Substitutions in a minibinder directed at the Pam3 baseplate plug gp18

The target is a protein containing the gp18 baseplate plug domain of cyanophage Pam3, and the sequence used here may cover only that domain. The site combines strands and loops, with hydrophobic side chains lying among polar and charged ones.

Target sequence: MKRIPLRPVPAQTLSVVLSGQNCQIAVHQKSTGLYLDLELDNAPIVTTVLCHDRVRLVRAAYLGFVGDLAFVDTQGHADPQYQDLGSRFVLAYLEPLEL

The binder is a 94-residue minibinder that meets this site with its third and fourth helices.

Starting design: GLSVAEQIRAYLKSKKGKKFLKKFMKKNKKKTKKLLKKIKKAKKEEDVVNTAQELAQFVEHNVDPGLAAEAFAFMGELYKIMAQYDRKLLKEIQ

Co-folded model of the target and the binder:
Amino acid sequence: MKRIPLRPVPAQTLSVVLSGQNCQIAVHQKSTGLYLDLELDNAPIVTTVLCHDRVRLVRAAYLGFVGDLAFVDTQGHADPQYQDLGSRFVLAYLEPLEL
Amino acid sequence: GLSVAEQIRAYLKSKKGKKFLKKFMKKNKKKTKKLLKKIKKAKKEEDVVNTAQELAQFVEHNVDPGLAAEAFAFMGELYKIMAQYDRKLLKEIQ
């Protein structure tokens, strides 16, 4: 399990290599919650997924993403919001062997 | 206690779950019925959880604005139940 560093800002996009996969992750705050987009080699895997504490964001193997992503509230069970990204609210990469 | 699969099925058959699904199915009947049938017939708990997430995402991306608040309540209840299933994998994050 690896931590993906995020900044406590309302919107951000980052590029990261995860298990040899060239990923682009966008994280953006709306009034209804925090949302995530994932692209692999410029192809969308999941788009505008509402993030919940400790719930896998991709889940389905047929989407072609190796591993998974999940937010974790390190201080409780709250769903993530931008104010504490990178500290209280951690984006985790779950490696295939962990699944 | 009920398994996560049993809790998902119970919520979808509950008064609150049925009320939302009836409204949502006015425009989304075919795929919603397919997903509900798959949840009903699934033999593995993993398959129930995976299909419940597919249903929640389908609701999120296809609900009309006038039904949005009810949709987020519906999705919220499903995600609370599903978090119990994923919790075992995520408790060692540090």
């Amino acid at each position: 399990m690896k931590r993906i560093p995020l900044r406590p800002v309302p919107a951000q996009t980052l590029s990261v290599v995860l298990s040899g996969q060239n990923c682009q992750i966008a994280v953006h705050q709306k009034s209804t919650g925090l949302y995530l987009d994932l692209e692999l080699d410029n192809a969308p895997i999941v788009t505008t997924v509402l993030c919940h504490d400790r719930v896998r964001l991709v889940r389905a193997a047929y989407l072609g993403f190796v591993g998974d992503l999940a937010f974790v509230d390190t201080q409780g069970h709250a769903d993530p919001q931008y104010q504490d990204l990178g500290s209280r609210f951690v984006l985790a990469y779950l490696e295939p062997l962990e699944l | 206690g009920l398994s996560v699969a049993e809790q998902i099925r119970a919520y979808l058959k509950s008064k609150k779950g049925k009320k939302f699904l009836k409204k949502f199915m006015k425009k989304n009947k075919k795929k919603t019925k397919k997903l509900l049938k798959k949840i009903k017939k699934a033999k593995k708990e993993e398959d129930v959880v995976n299909t419940a997430q597919e249903l929640a995402q389908f609701v999120e991306h296809n609900v009309d604005p006038g039904l949005a608040a009810e949709a987020f309540a519906f999705m919220g209840e499903l995600y609370k139940i599903m978090a119990q299933y994923d919790r075992k994998l995520l408790k060692e994050i540090q």

All structures and outcomes described here are computed predictions, plausible but not checked by measurement. Each trial modifies the running best and is compared with it. Substitutions always refer to the binder.

Trial 1 makes F72A/L90F in helix 4, and predicted binding is much stronger. F90 keeps the leucine's contacts with target R54, A70 and L94 and also reaches M1 and V72, while A72 retains target T32 but gives up L50. The larger ring plausibly fills a mostly hydrophobic patch better, although neither substitution is tested alone. Both are carried forward.

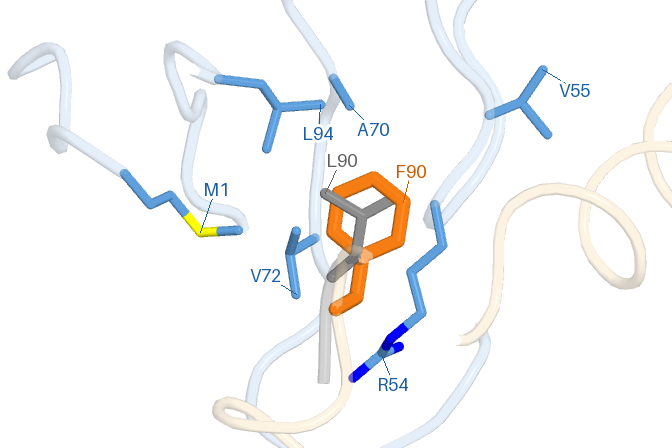
L90F with the old side chain in gray, the new one in orange, and target M1, R54, A70, V72 and L94 in blue. Only one of the repeated predictions is pictured each time, with dashes for its possible hydrogen bonds; the description keeps to bonds found in a majority of the models.

Trial 2, D86W/Q94S, is far inferior by the score. In the running best, D86 lies against target R56 and forms a salt bridge with R59, while the terminal Q94 only grazes target R54. The variant cannot be placed reliably on the target. A bulky, uncharged ring may suit these arginines poorly, but there are no new contacts to confirm this.

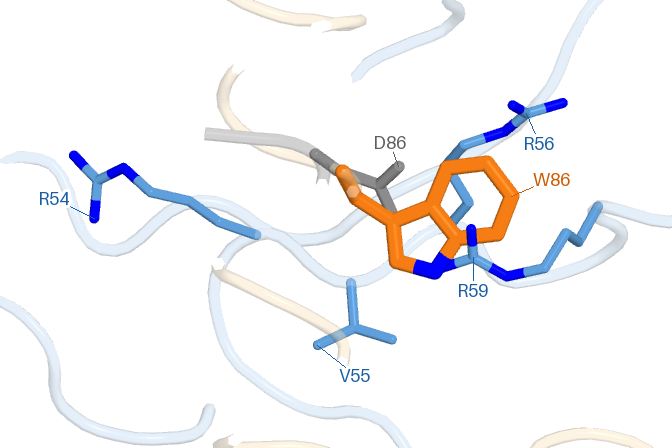
D86W, with the variant superimposed on the earlier design's pose, beside target R54, V55, R56 and R59.

Trial 3 introduces Q53Y/E54I in helix 3, giving much weaker predicted binding. Q53 hydrogen-bonds to target R59 and the backbone of R56 and L57. Of these bonds, tyrosine keeps only that to L57. E54 brushes target Y62, and isoleucine finds no lasting partner. The lost bonds may contribute, though the effects of the substitutions cannot be separated.

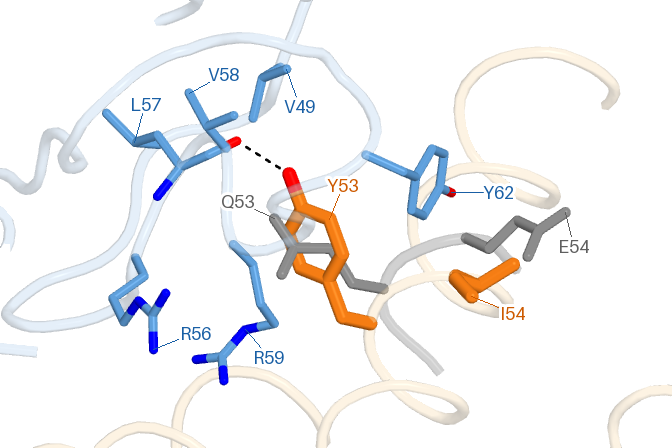
Q53Y/E54I near target V49, R56, L57, R59 and Y62.

Trial 4 tests Q53F alone, and predicted binding is weaker. The ring rests on target L57 and R59 but cannot make the glutamine's hydrogen bonds, and in this setting its packing apparently does not compensate.

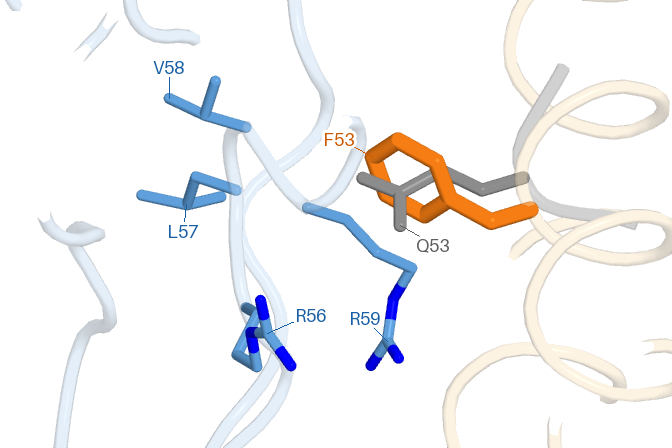
Q53F beside target R56, L57, V58 and R59.

Trial 5, Q53F/E60D, is superior by the score and becomes the running best. F53 now touches target V49 and V55 as well as L57 and R59. Whereas E60 lay against target Y35 and T48, D60 hydrogen-bonds to Y35 and contacts L50. Binder N50 and H61 gain hydrogen bonds to target R59 and the T48 backbone, respectively. Comparison with trial 4 shows that E60D helps when F53 is present, perhaps because the shorter acid lets helix 3 seat the ring more fully.

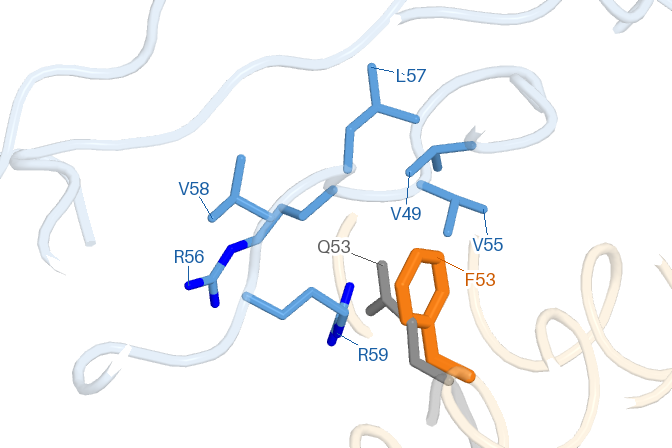
Q53F among target V49, V55, R56, L57 and R59.

With Q57S/F90I in trial 6, predicted binding is weaker. Serine loses the contact of Q57 with target V49, and isoleucine keeps target R54 and L94 but no longer reaches M1, A70 or V72. Both smaller side chains give up packing, so either could be responsible.

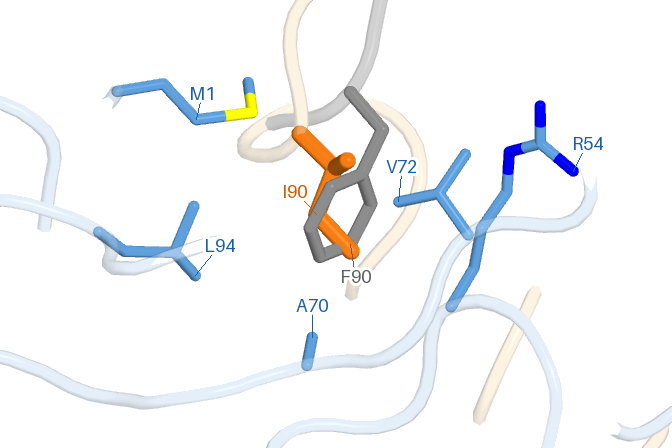
F90I with target M1, R54, A70, V72 and L94.

Trial 7 makes Y79S in helix 4, which is far superior by the score and is carried forward. Tyrosine lay against target H52 and V55, whereas serine hydrogen-bonds to H52. Binder M82 now covers target V55, binder Q57 gains packing against target L50, and the salt bridge of binder D86 moves from target R59 to R56. Removing the ring probably allows neighboring residues to fit better.

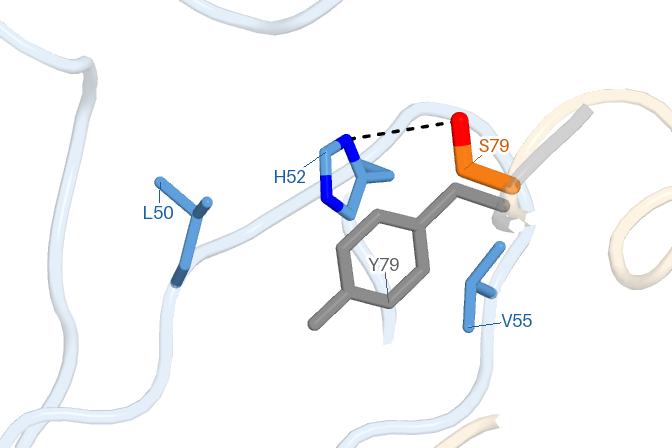
Y79S next to target L50, H52 and V55.

Trial 8 combines F53L/Q57M, and predicted binding is much weaker. F53 had spanned target V49, V55, L57 and R59, and Q57 had hydrogen-bonded to the target L50 backbone. No dependable arrangement emerges for the variant. The smaller surface of leucine and the absence of an amide in methionine are both possible causes.

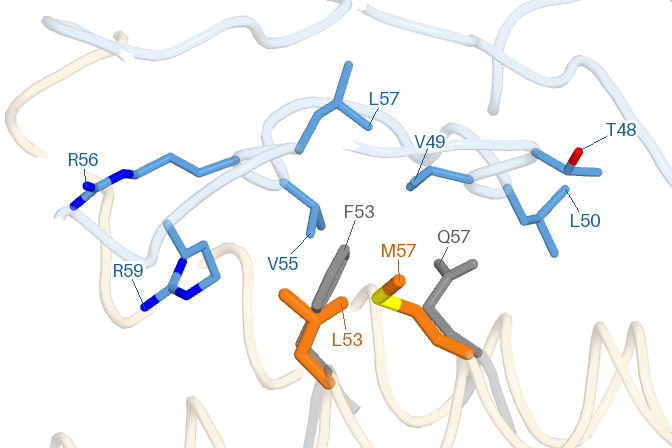
F53L/Q57M with target V49, L50, V55, L57 and R59.

In trial 9, H61Q/M75A is far inferior by the score. The hydrogen bond from binder position 61 shifts from the backbone of target T48 to that of T47. Alanine gives up the methionine's packing against target L50 and only skims H52. Binder D60 also loses target Y35, suggesting a disturbance that extends beyond the substituted residues.

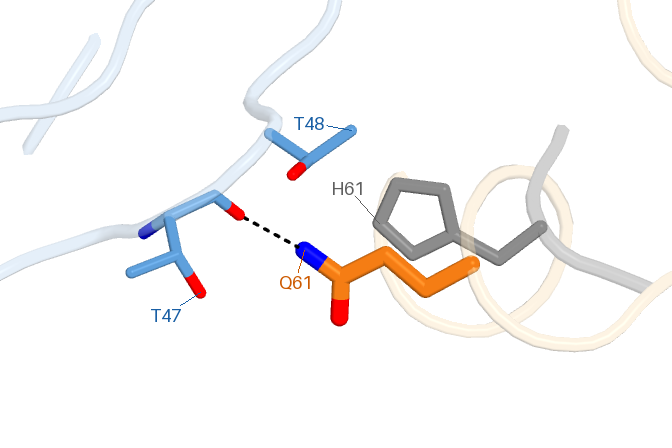
H61Q beside target T47 and T48.

Trial 10 introduces N50Y/S79N, with much weaker predicted binding. Tyrosine trades the hydrogen bond to target R59 for one to Y62 and lies against target R59 and A60. N79 still bonds to target H52, but binder M82 loses target V55. Added bulk at position 79 may be the cause, although the contacts do not clearly explain so large a decline.

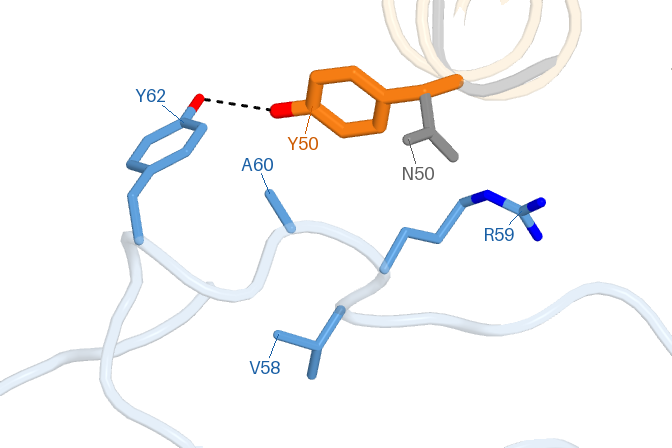
N50Y near target V58, R59, A60 and Y62.

For S79T/I93R in trial 11, predicted binding is much weaker. Threonine touches target H52 without hydrogen-bonding to it, and binder M82 again leaves target V55. Arginine abandons the isoleucine's contacts with target M1 and V72 and scarcely reaches E98. The lost bond and the lost hydrophobic packing may both matter.

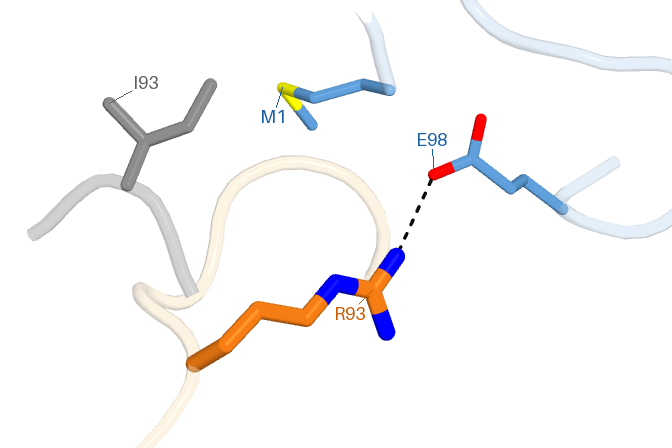
I93R, with the old binder superimposed on the new pose, near target M1 and E98.

Trial 12, A83Q/F90D, proves far inferior by the score. Where A83 touched target R54, glutamine hydrogen-bonds to the target D53 backbone. D90 forms a salt bridge with target R54 but loses A70, V72 and L94. The new polar contacts seem a poor exchange for a ring covering this hydrophobic patch, although A83Q may share the cost.

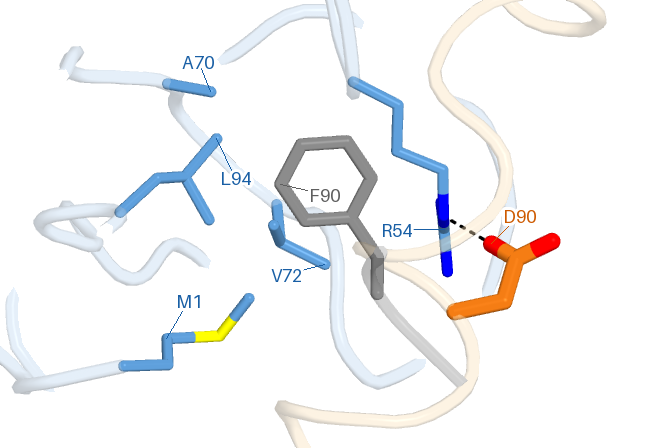
F90D with target M1, R54, A70, V72 and L94.

Trial 13 tests Q57H, and predicted binding is essentially unchanged. Histidine keeps target V49 but loses both the packing and the backbone bond at L50. New contacts from binder H61 to target T48 and from binder D86 to target R59 may offset this. The running best retains Q57.

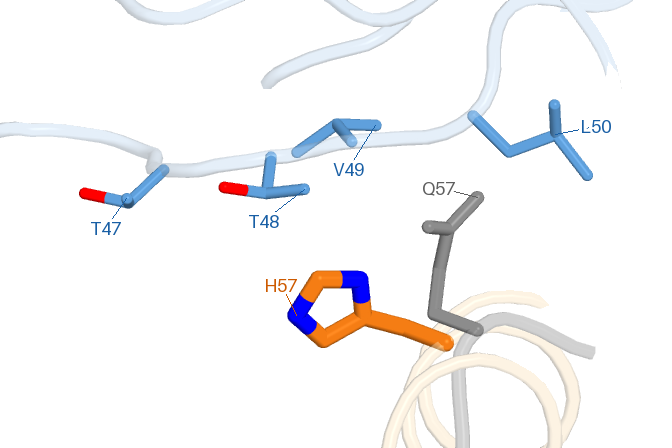
Q57H beside target T47, T48, V49 and L50.

D60I, in trial 14, is far inferior by the score. Isoleucine still touches target Y35 but cannot hydrogen-bond to it, and the contact with target L50 disappears. Nonpolar contact with the tyrosine appears insufficient here.

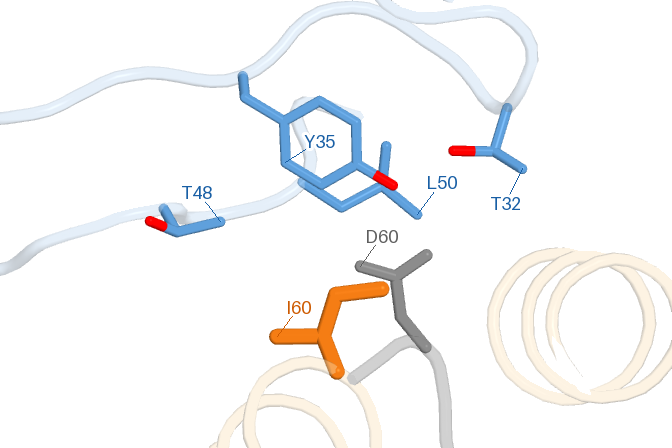
D60I with target T32, Y35, T48 and L50.

Trial 15 makes D60N, and predicted binding is much weaker. Although close to aspartate in size, asparagine leaves target Y35 and L50 and bonds to the T48 backbone, while binder Q57 loses its hold on target L50. Together with trials 5 and 14, this suggests that position 60 needs both a short side chain and a carboxylate to accept a bond from Y35.

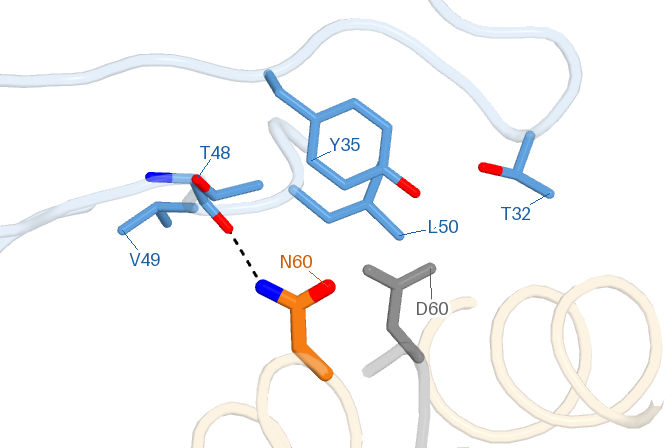
D60N with target T32, Y35, T48, V49 and L50.

Trial 16 introduces S79K/A83Y and is far inferior by the score. Lysine forms a salt bridge with the target's own D79 and touches V55, but the hydrogen bond to target H52 is lost, as is the contact of binder M82 with V55. Y83 contacts target R54, as alanine did. Binder E92 also comes near the like-charged target E98. The larger side chains may displace helix 4.

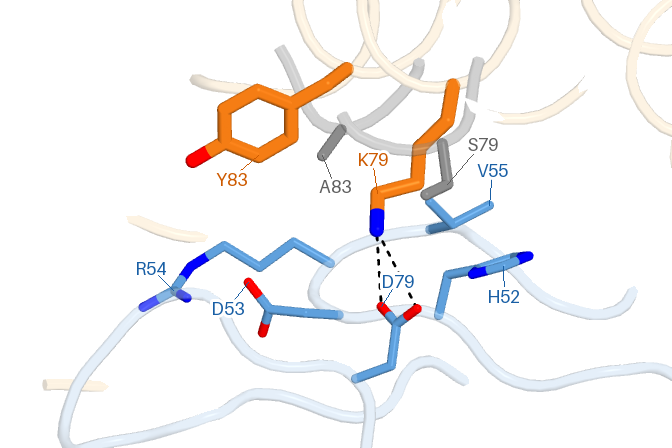
S79K/A83Y near target H52, D53, R54, V55 and D79.

The best design overall is that of trial 7, carrying Q53F/E60D/F72A/Y79S/L90F. Its interface is modelled with confidence, and its predicted binding is much stronger than that of the starting design.

Final design: GLSVAEQIRAYLKSKKGKKFLKKFMKKNKKKTKKLLKKIKKAKKEEDVVNTAFELAQFVDHNVDPGLAAEAAAFMGELSKIMAQYDRKLFKEIQ

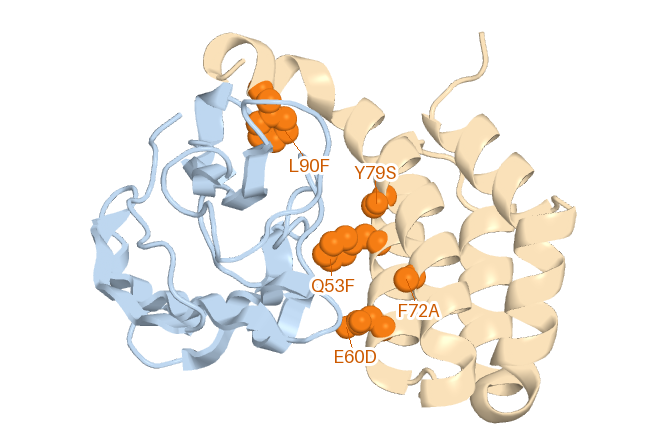
The final complex, with the target in pale blue, the binder in pale orange and side chains that differ from the start as orange spheres.

Against this target, the predictions favor rings on the hydrophobic patches and short polar side chains facing target Y35 and H52. On helix 3, this means an aspartate at position 60 bonded to target Y35, together with a phenylalanine at 53 across target V49, V55, L57 and R59. That ring is favored only in combination with D60. Position 57 accepts glutamine or histidine, and binder N50 and H61 supply hydrogen bonds to target R59 and the T48 backbone.

On helix 4, the predictions favor serine at position 79 against target H52. With less certainty, because the evidence comes from paired substitutions, they also favor methionine at 75, alanine at 83, an acid at 86 near target R56 and R59, and phenylalanine at 90 with isoleucine at 93 over target M1, A70, V72 and L94. They disfavor neutral replacements for D60, added bulk at 79 and 83, and charges at 90 or 93. A new salt bridge or hydrogen bond is not expected to strengthen binding when it costs this packing.